Designing a nanobody against a bacterial cupin

How does a binder grip a site made partly of β-strands and partly of loops? Strand backbone needs hydrogen-bond partners in precise alignment, while the surrounding side chains mix oily surfaces with polar and charged groups. That is the problem this bacterial cupin domain-containing protein poses for a nanobody. All structures and binding changes here are computed, and none has been checked by experiment.

Target sequence: MSHGHVSADWYDQDRDEWVLLVEGGARLSLEGEGEIVLGPGDHLLIPAHVRHRVTWTDPARRTIWLAIHFD

Starting nanobody: QVQLQESGGGLVQPGGSLRLSCAASGLTNSNTKWSWYRQAPGKERELVATTDSETGKEQYADSVKGRFTISRDNAKNTVSLQMNSLKPEDTAVYYCNLQIPGVVIIEFYWGQGTQVTVSS

Predicted complex (target, then binder):
């Protein structure tokens, strides 16, 4: 492996997931997409089986997400 | 609120060892993901090592594999990083990161950092 960094596996899940970033900041990578930058109040729907991972959170403060899984 | 405090940094010669520790206060969850990151001057913060209490999985950056070992003590709410065979390239501020997974609410916390300097 010549990636140079520790890589987390992608999350792949059976249910749709709605996420809202409440506090802090984050970058979310969706498979086949670039990174999506999220600030407080930003939200998105991650459909079932769309692979994703959190690639960064704001180091200056805590980061809090709401995550809701549904059919 | 959860607060994280790192300790164990310092000045060490190349080839030496240090053990970093990070203690969480206010932590009531048993299901946690701990990480160590580092930031060298002029560079972005990079992941060094991670451990997940639920899966038991440990991961390391390629640059530290075989030299660094992450470990945790759930009874004391601490994570440690044993750093052996240190190189000047390991010089950085090392930060503890804690992810608390939840059903609806997921939280991420950072410590203030501890300086590690590897120099002859």
């Amino acid at each position: 492996m010549s990636h140079g960094h520790v890589s987390a596996d992608w999350y792949d899940q059976d249910r749709d997931e709605w996420v809202l970033l409440v506090e802090g900041g984050a970058r979310l990578s969706l498979e086949g997409e670039g990174e999506i930058v999220l600030g407080p109040g930003d939200h998105l729907l991650i459909p079932a089986h769309v692979r994703h991972r959190v690639t960064w959170t704001d180091p200056a403060r805590r980061t809090i997400w709401l995550a809701i899984h549904f059919d | 609120q959860v607060q994280l405090q790192e300790s164990g940094g310092g000045l060490v010669q190349p080839g030496g060892s240090l053990r970093l520790s990070c203690a969480a206060s206010g932590l009531t969850n048993s299901n946690t993901k701990w990480s160590w990151y580092r930031q060298a001057p002029g560079k972005e913060r990079e992941l060094v090592a991670t451990t997940d209490s639920e899966t038991g999985k440990e991961q390391y950056a390629d640059s530290v594999k075989g030299r660094f070992t992450i470990s945790r003590d759930n009874a004391k709410n601490t994570v440690s990083l044993q750093m052996n065979s240190l190189k000047p390239e390991d010089t950085a501020v090392y930060y503890c990161n804690l992810q608390i997974p939840g059903v609806v609410i997921i939280e991420f916390y950072w410590g203030q950092g501890t300086q590690v300097t590897v120099s002859s």

Numbering runs sequentially along each chain, following no antibody scheme. In the starting model, the binder's third variable loop, CDR3, lies along a target strand, with binder V104, I106 and F108 hydrogen-bonded backbone to backbone with target A67, W65 and T63, respectively. From the framework, binder Q1 meets target R62, while binder R45 and W110 rest on target P59. A script chooses the substitutions, and each mutant is compared with the template, the best design so far.

Imagine V to I at position 104 and I to T at position 105, where the old residues pair with target A67 and rest on target L66, respectively. How would affinity compare?

Prediction: Lower than the template's. No reliable pose emerges, so the new contacts are unknown. Polar threonine may suit a leucine neighbour poorly, but either substitution could be responsible.

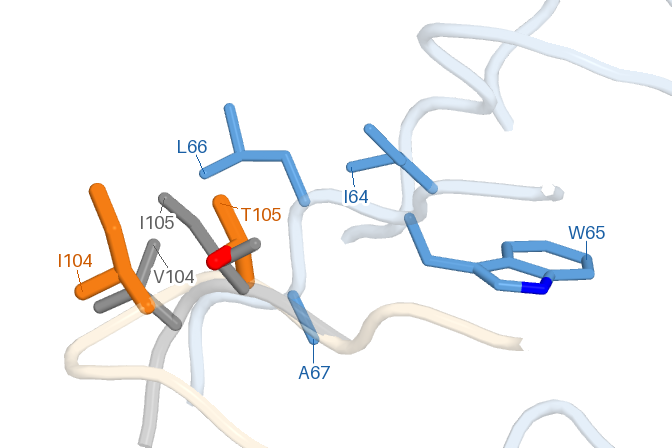
V to I at position 104 and I to T at position 105 near target L66 and A67, with old side chains gray, new ones orange and target residues blue. The close-ups each come from a single predicted structure, whose polar contacts are dashed; the text goes by what most predictions agree on, which may be fewer bonds.

Binder F108 sits against target T57, T63 and W65, and binder Y109 against target R62. Do F to Y at position 108 and Y to F at position 109 affect binding?

Prediction: They seem to: binding weakens, and the template stays. The mutant cannot be placed with confidence. In effect a hydroxyl moves between neighbouring rings, perhaps to a spot where it is costly to bury.

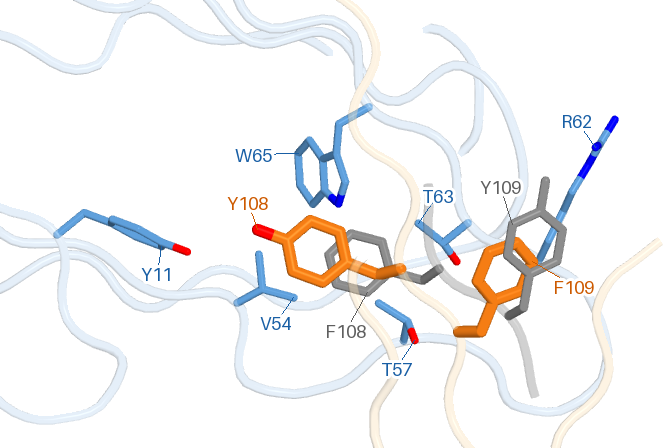
F to Y at position 108 and Y to F at position 109, near target R62 and W65.

Binder Q59, in CDR2, grazes target S7 and A8, while binder V104 pairs with target A67. Is combining Q to G at position 59 with V to A at position 104 neutral?

Prediction: No, it is detrimental, and both are dropped. There is no dependable structure to explain why, though glycine and alanine generally favor strands less than the residues they replace.

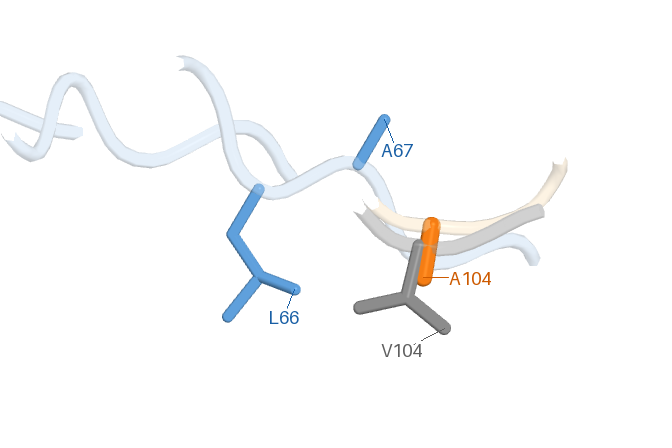
V to A at position 104, beside target L66 and A67.

Binder K57, in CDR2, lightly brushes target D9, and binder F108 leans on target T57, T63 and W65. Is K to R at position 57 with F to M at position 108 an improvement?

Prediction: No, it is a step backward, with an uncertain pose. Arginine keeps the charge, so suspicion falls on flexible methionine replacing a rigid ring, although the effects are not separated.

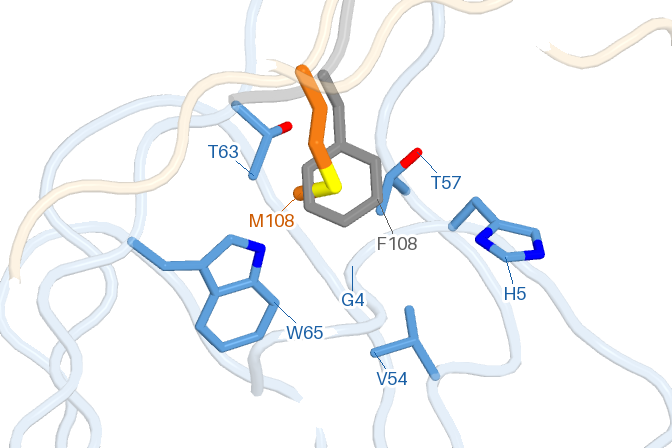
F to M at position 108, among target T57, T63 and W65.

Suppose the template takes V to L at position 104 and F to N at position 108, changing the backbone partners of target A67 and T63. How would affinity compare?

Prediction: Lower, so neither is kept. The new contacts are unresolved, but small, polar asparagine is plausibly a poor cover for the ring of target W65.

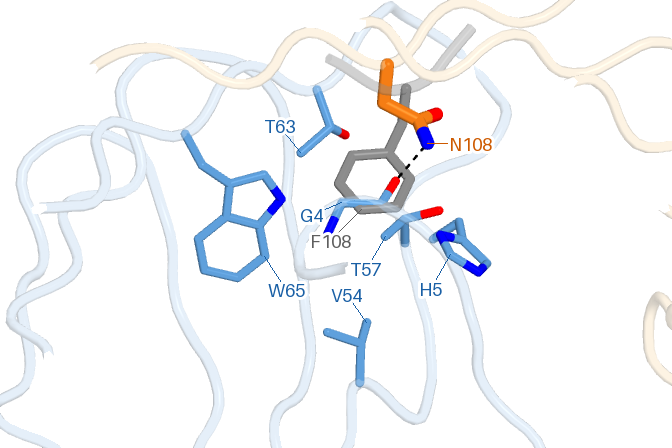
F to N at position 108, among target T57, T63 and W65.

Binder V103 skims target A67 and H69, and binder I105 rests on target L66. Does binding respond to V to L at position 103 with I to M at position 105?

Prediction: It seems to weaken, and the template stands. No clear pose is found. Both substitutions remove branching next to the backbone, which may make an extended CDR3 less favorable.

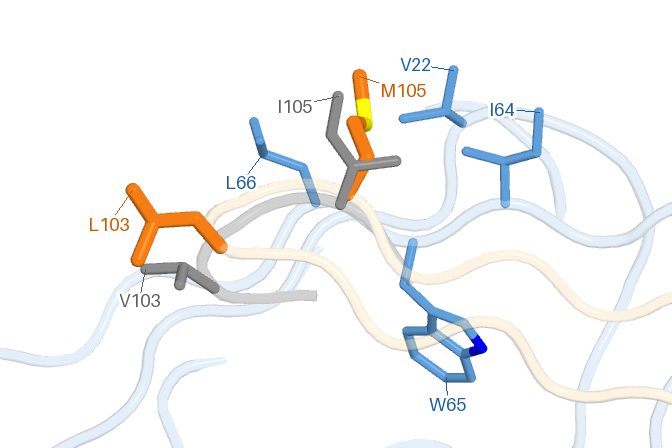
V to L at position 103 and I to M at position 105, with target I64 and L66.

Is it neutral to make F to Y at position 108, which touches target T57, T63 and W65, together with Y to E at position 109, which touches target R62?

Prediction: No, it is detrimental. Glutamate could in principle pair with arginine, but no trustworthy pose supports that. Losing the ring at 109 or adding a hydroxyl at 108 may cost more than any attraction repays.

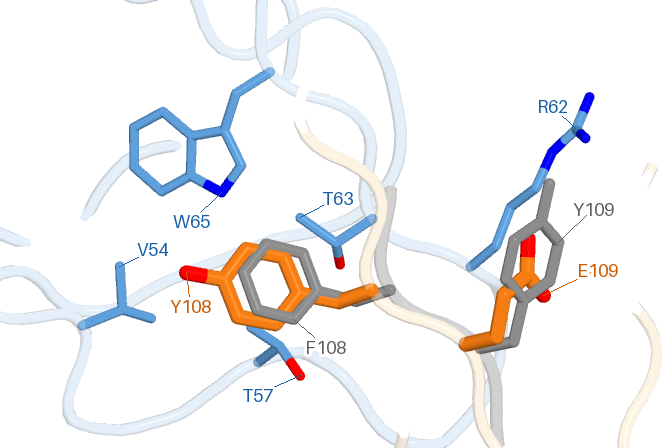
F to Y at position 108 and Y to E at position 109, near target R62 and W65.

Binder I105 contacts target L66, while binder E107 only just reaches target T63 and I64. Does I to V at position 105 with E to D at position 107 improve on the template?

Prediction: No, it is a setback. Each side chain loses a carbon while keeping its character, and without a settled pose the cause stays open.

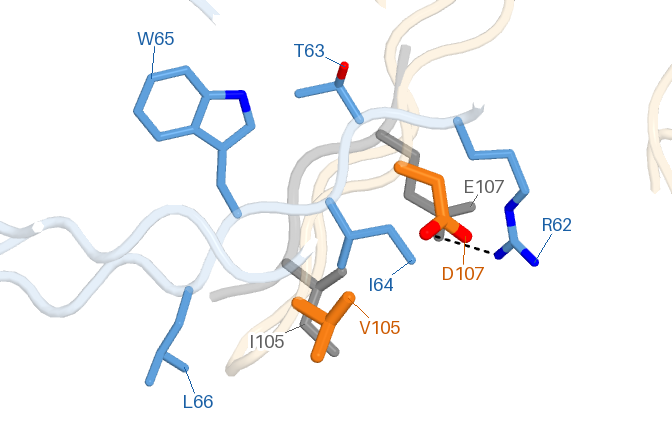
I to V at position 105 and E to D at position 107, along target T63 to L66.

Picture V to I at position 104 and I to L at position 105, where the template meets target A67 and L66. How would affinity compare?

Prediction: Lower, and both are discarded. The bound arrangement is unclear. Since both positions stay hydrophobic, shape probably matters at one or both.

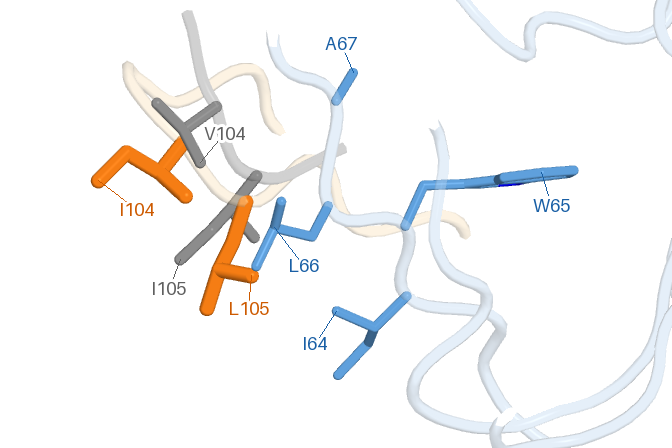
V to I at position 104 and I to L at position 105, near target L66 and A67.

Binder Q59 sits at the fringe of target S7 and A8, and binder I105 lies against target L66. Do Q to D at position 59 and I to Q at position 105 affect binding?

Prediction: They appear to weaken it, leaving no convincing pose. An amide may be a poor partner for target L66, and the aspartate might be repelled by target D9.

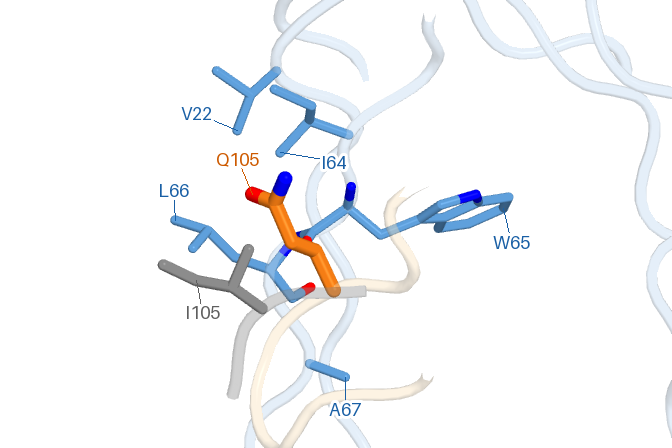
I to Q at position 105, laid onto the template's pose near target I64 and L66.

Binder N97, at the base of CDR3, grazes target T57, and binder V104 pairs with target A67. Is N to H at position 97 with V to Q at position 104 neutral?

Prediction: Yes, about neutral, so the starting design remains the template. Binder H97 hydrogen-bonds to target T57, binder Q99 gains a bond to target Y11, and binder Q104 keeps the backbone pairing. That pairing evidently does not require valine, and added hydrogen bonds may merely replace bonds to water.

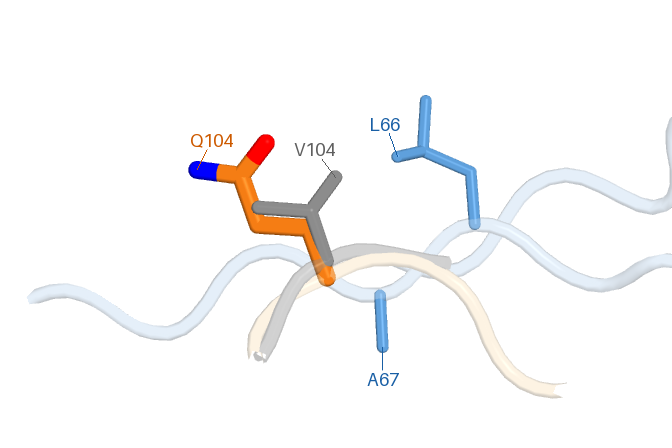
V to Q at position 104, beside target L66 and A67.

Binder I106 pairs with the backbone of target W65, and binder F108 presses on target T57, T63 and W65. Is I to H at position 106 with F to L at position 108 an improvement?

Prediction: Yes, a large one, and this mutant becomes the template. The pose shifts, with both positions keeping their backbone bonds. Binder H106 now lies against target W65 and A67, and binder L108 against target G4, T57 and W65. Binder Y37 and Q99 gain hydrogen bonds to the backbone of target V6 and G4, respectively. Together the substitutions may let the binder settle against the target's N-terminal loop, though neither can be credited alone.

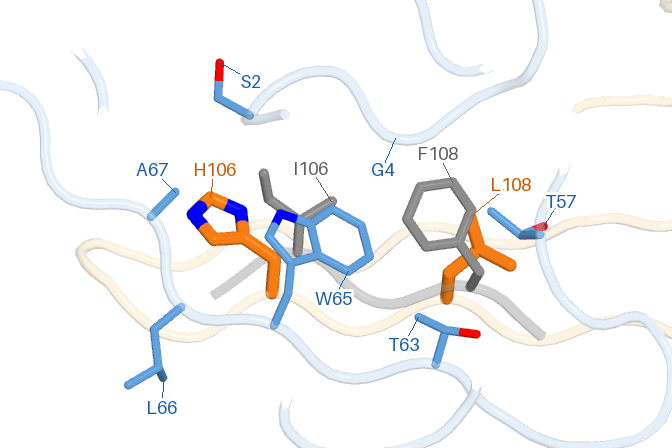
I to H at position 106 and F to L at position 108, near target G4, T57 and W65.

Binder Q99 touches target G4 and bonds to its backbone, while binder I105 rests on target L66. How would affinity compare after Q to H at position 99 and I to V at position 105?

Prediction: Higher, and both are carried forward. Binder H99 keeps the hydrogen bond and nestles against target H3, G4 and W65, while binder V105 still reaches target L66. The ring may help by bridging loop and strand, but its effect is not isolated.

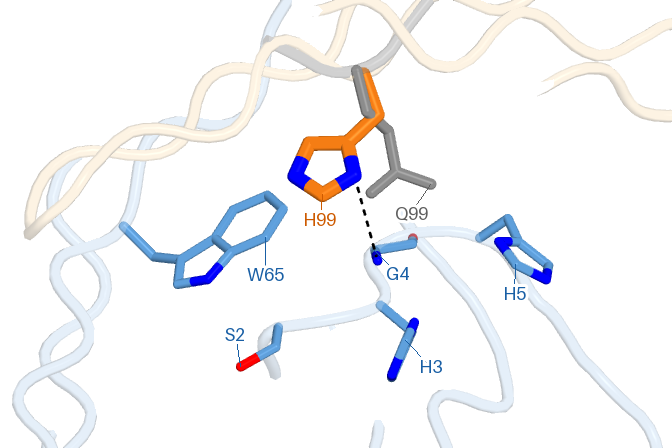
Q to H at position 99, among target H3, G4 and W65.

Binder V104 now touches target L66 besides pairing with A67, and binder Y109 leans on target R62. Do V to I at position 104 and Y to P at position 109 affect binding?

Prediction: They seem to: binding weakens sharply, and both are dropped. No reliable pose remains. Proline removes an aromatic ring and a backbone NH and may distort the paired strand, although isoleucine at 104 also appears in earlier losing mutants.

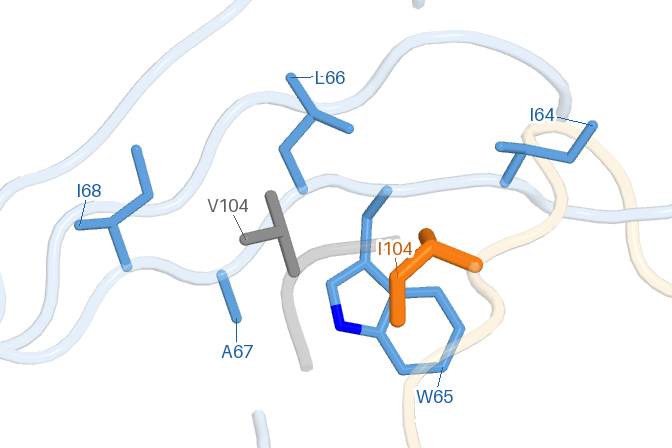
V to I at position 104, laid onto the template's pose near target L66 and A67.

Binder K33, in CDR1, skims target S2 and H3, while binder P101, in CDR3, has no consistent contact. Is K to I at position 33 with P to R at position 101 neutral?

Prediction: No, it is beneficial, and both join the template. Binder I33 fits against target H3 and H5, whereas binder R101 only brushes target S2 and H3. Binder Q59 gains a hydrogen bond to target D9, and binder H99 reaches target S2. Isoleucine may suit the histidine rings better than lysine does, and removing proline may let CDR3 relax.

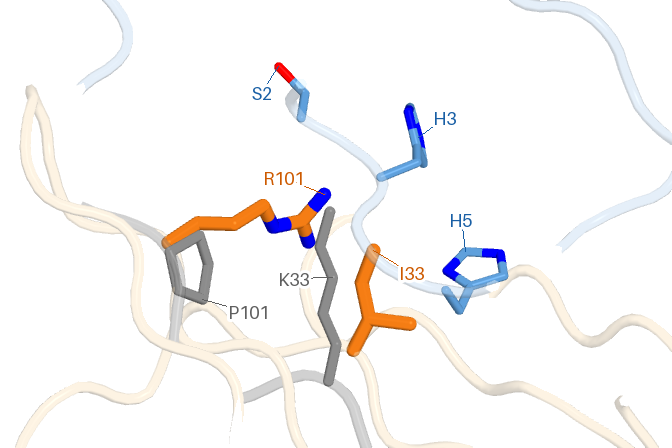
K to I at position 33 and P to R at position 101, near target S2, H3 and H5.

Binder E107 grazes target T63 and I64, and binder L108 sits among target G4, T57 and W65. Is E to D at position 107 with L to Y at position 108 an improvement?

Prediction: No, it is a large step backward, with no dependable pose. Tyrosine may crowd the space that leucine fills. Aspartate, a poor strand former present in an earlier loss, may contribute too.

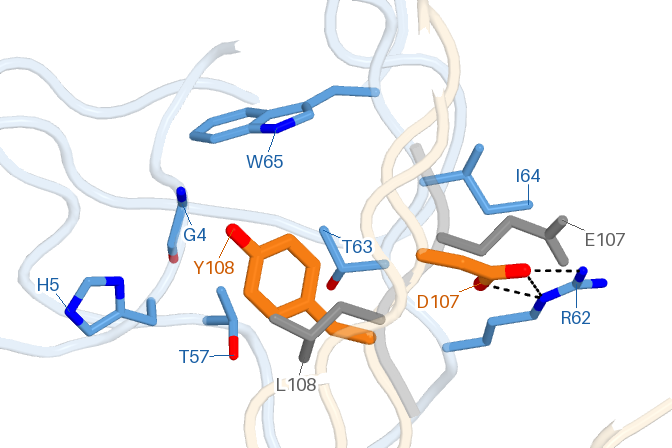
E to D at position 107 and L to Y at position 108, near target G4, T63 and W65.

Imagine I to S at position 33, which contacts target H3 and H5, plus T to H at position 50, a CDR2 residue also touching target H5. How would affinity compare?

Prediction: Roughly unchanged, so the template stays. Binder S33 makes no steady contact, while binder H50 still meets target H5. Binder Q59 trades its bond to target D9 for bonds to target H5 and S7, and binder H99 and L108 stop packing against target G4. Gains and losses may cancel.

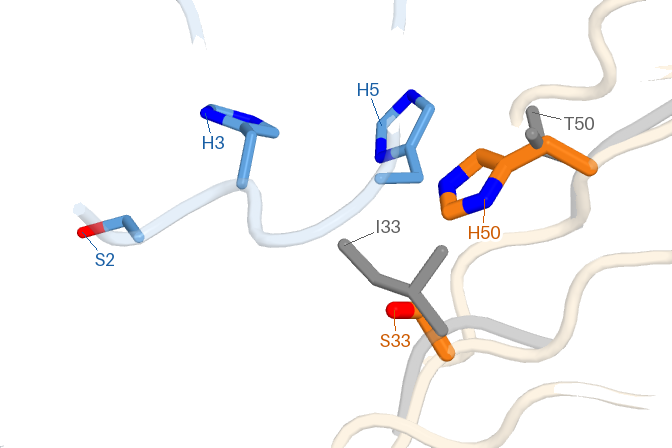
I to S at position 33 and T to H at position 50, near target H3 and H5.

Binder I33 lies on target H3 and H5, and binder H106 both pairs with and rests on target W65. Do I to T at position 33 and H to V at position 106 affect binding?

Prediction: They seem to weaken it greatly, and neither is kept. Binder T33 loses its hold, though binder V106 retains both kinds of contact. Binder H99 leaves target W65 and bonds to the backbone of target S2, while binder E107 settles on target I64. Lost packing around the target's loop may matter, but the contacts do not fully explain so large a drop.

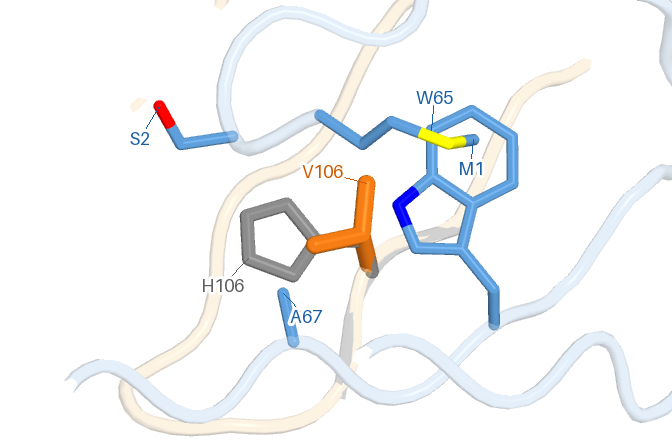
H to V at position 106, near target S2, W65 and A67.

Binder Q59 hydrogen-bonds to target D9, and binder R101 brushes target S2 and H3. Is Q to Y at position 59 with R to S at position 101 neutral?

Prediction: No, it is detrimental. Binder Y59 loses the bond and merely grazes target A8, while binder S101 skims target S2. Packing of binder I33 on target H3 and binder H99 on target S2 also disappears, suggesting a looser grip on the loop.

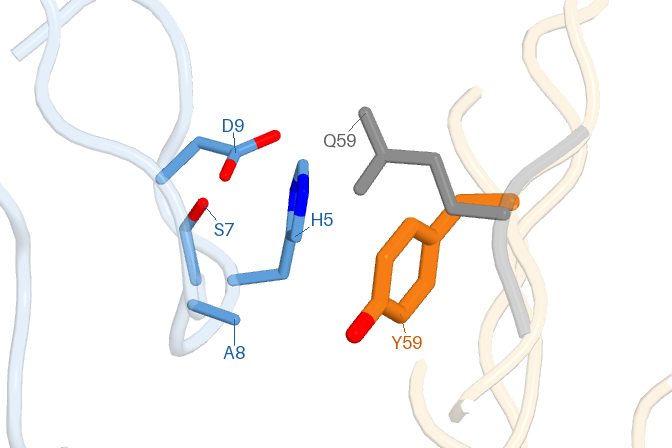
Q to Y at position 59, near target A8 and D9.

The best design overall carries K to I at position 33, Q to H at 99, P to R at 101, I to V at 105, I to H at 106 and F to L at 108. It is predicted to bind far better than the starting nanobody, with a confidently modelled interface.

Final sequence: QVQLQESGGGLVQPGGSLRLSCAASGLTNSNTIWSWYRQAPGKERELVATTDSETGKEQYADSVKGRFTISRDNAKNTVSLQMNSLKPEDTAVYYCNLHIRGVVVHELYWGQGTQVTVSS

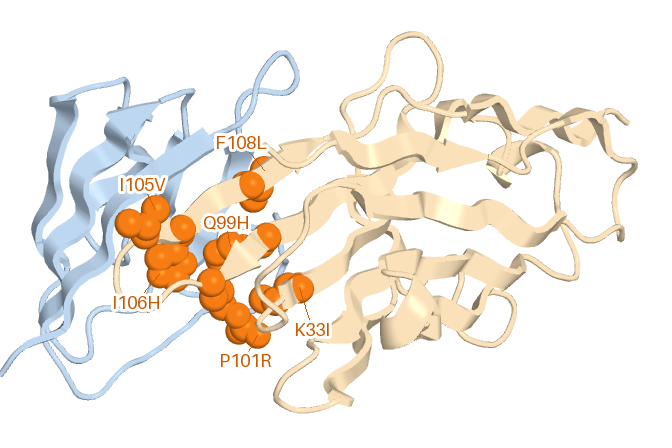
The final complex, with the target pale blue, the binder pale orange and side chains that differ from the start as orange spheres.

What does this target want from a binder? The predictions favor an extended CDR3 whose backbone at 104, 106 and 108 pairs with target A67, W65 and T63. Along it, they favor valines at 104 and 105 against target L66, histidine at 106 against target W65, and leucine at 108 among target G4, T57 and W65. Binder Q1 and Y109 meet target R62, and binder W110 covers target P59.

They also favor holding the target's N-terminal loop. Binder H99 links it to target W65, binder Y37 bonds to the backbone of target V6, and polar binder Q59 reaches target D9. Isoleucine at 33, introduced with arginine at 101, covers target H3 and H5, although serine at 33 with histidine at 50 does about as well.

The predictions disfavor mutants carrying tyrosine, methionine or asparagine at 108, aspartate at 107, isoleucine at 104, polar residues at 105, or replacements for binder Y109 or Q59. Because substitutions always come in pairs here, these preferences are firmer for the combinations than for any single residue.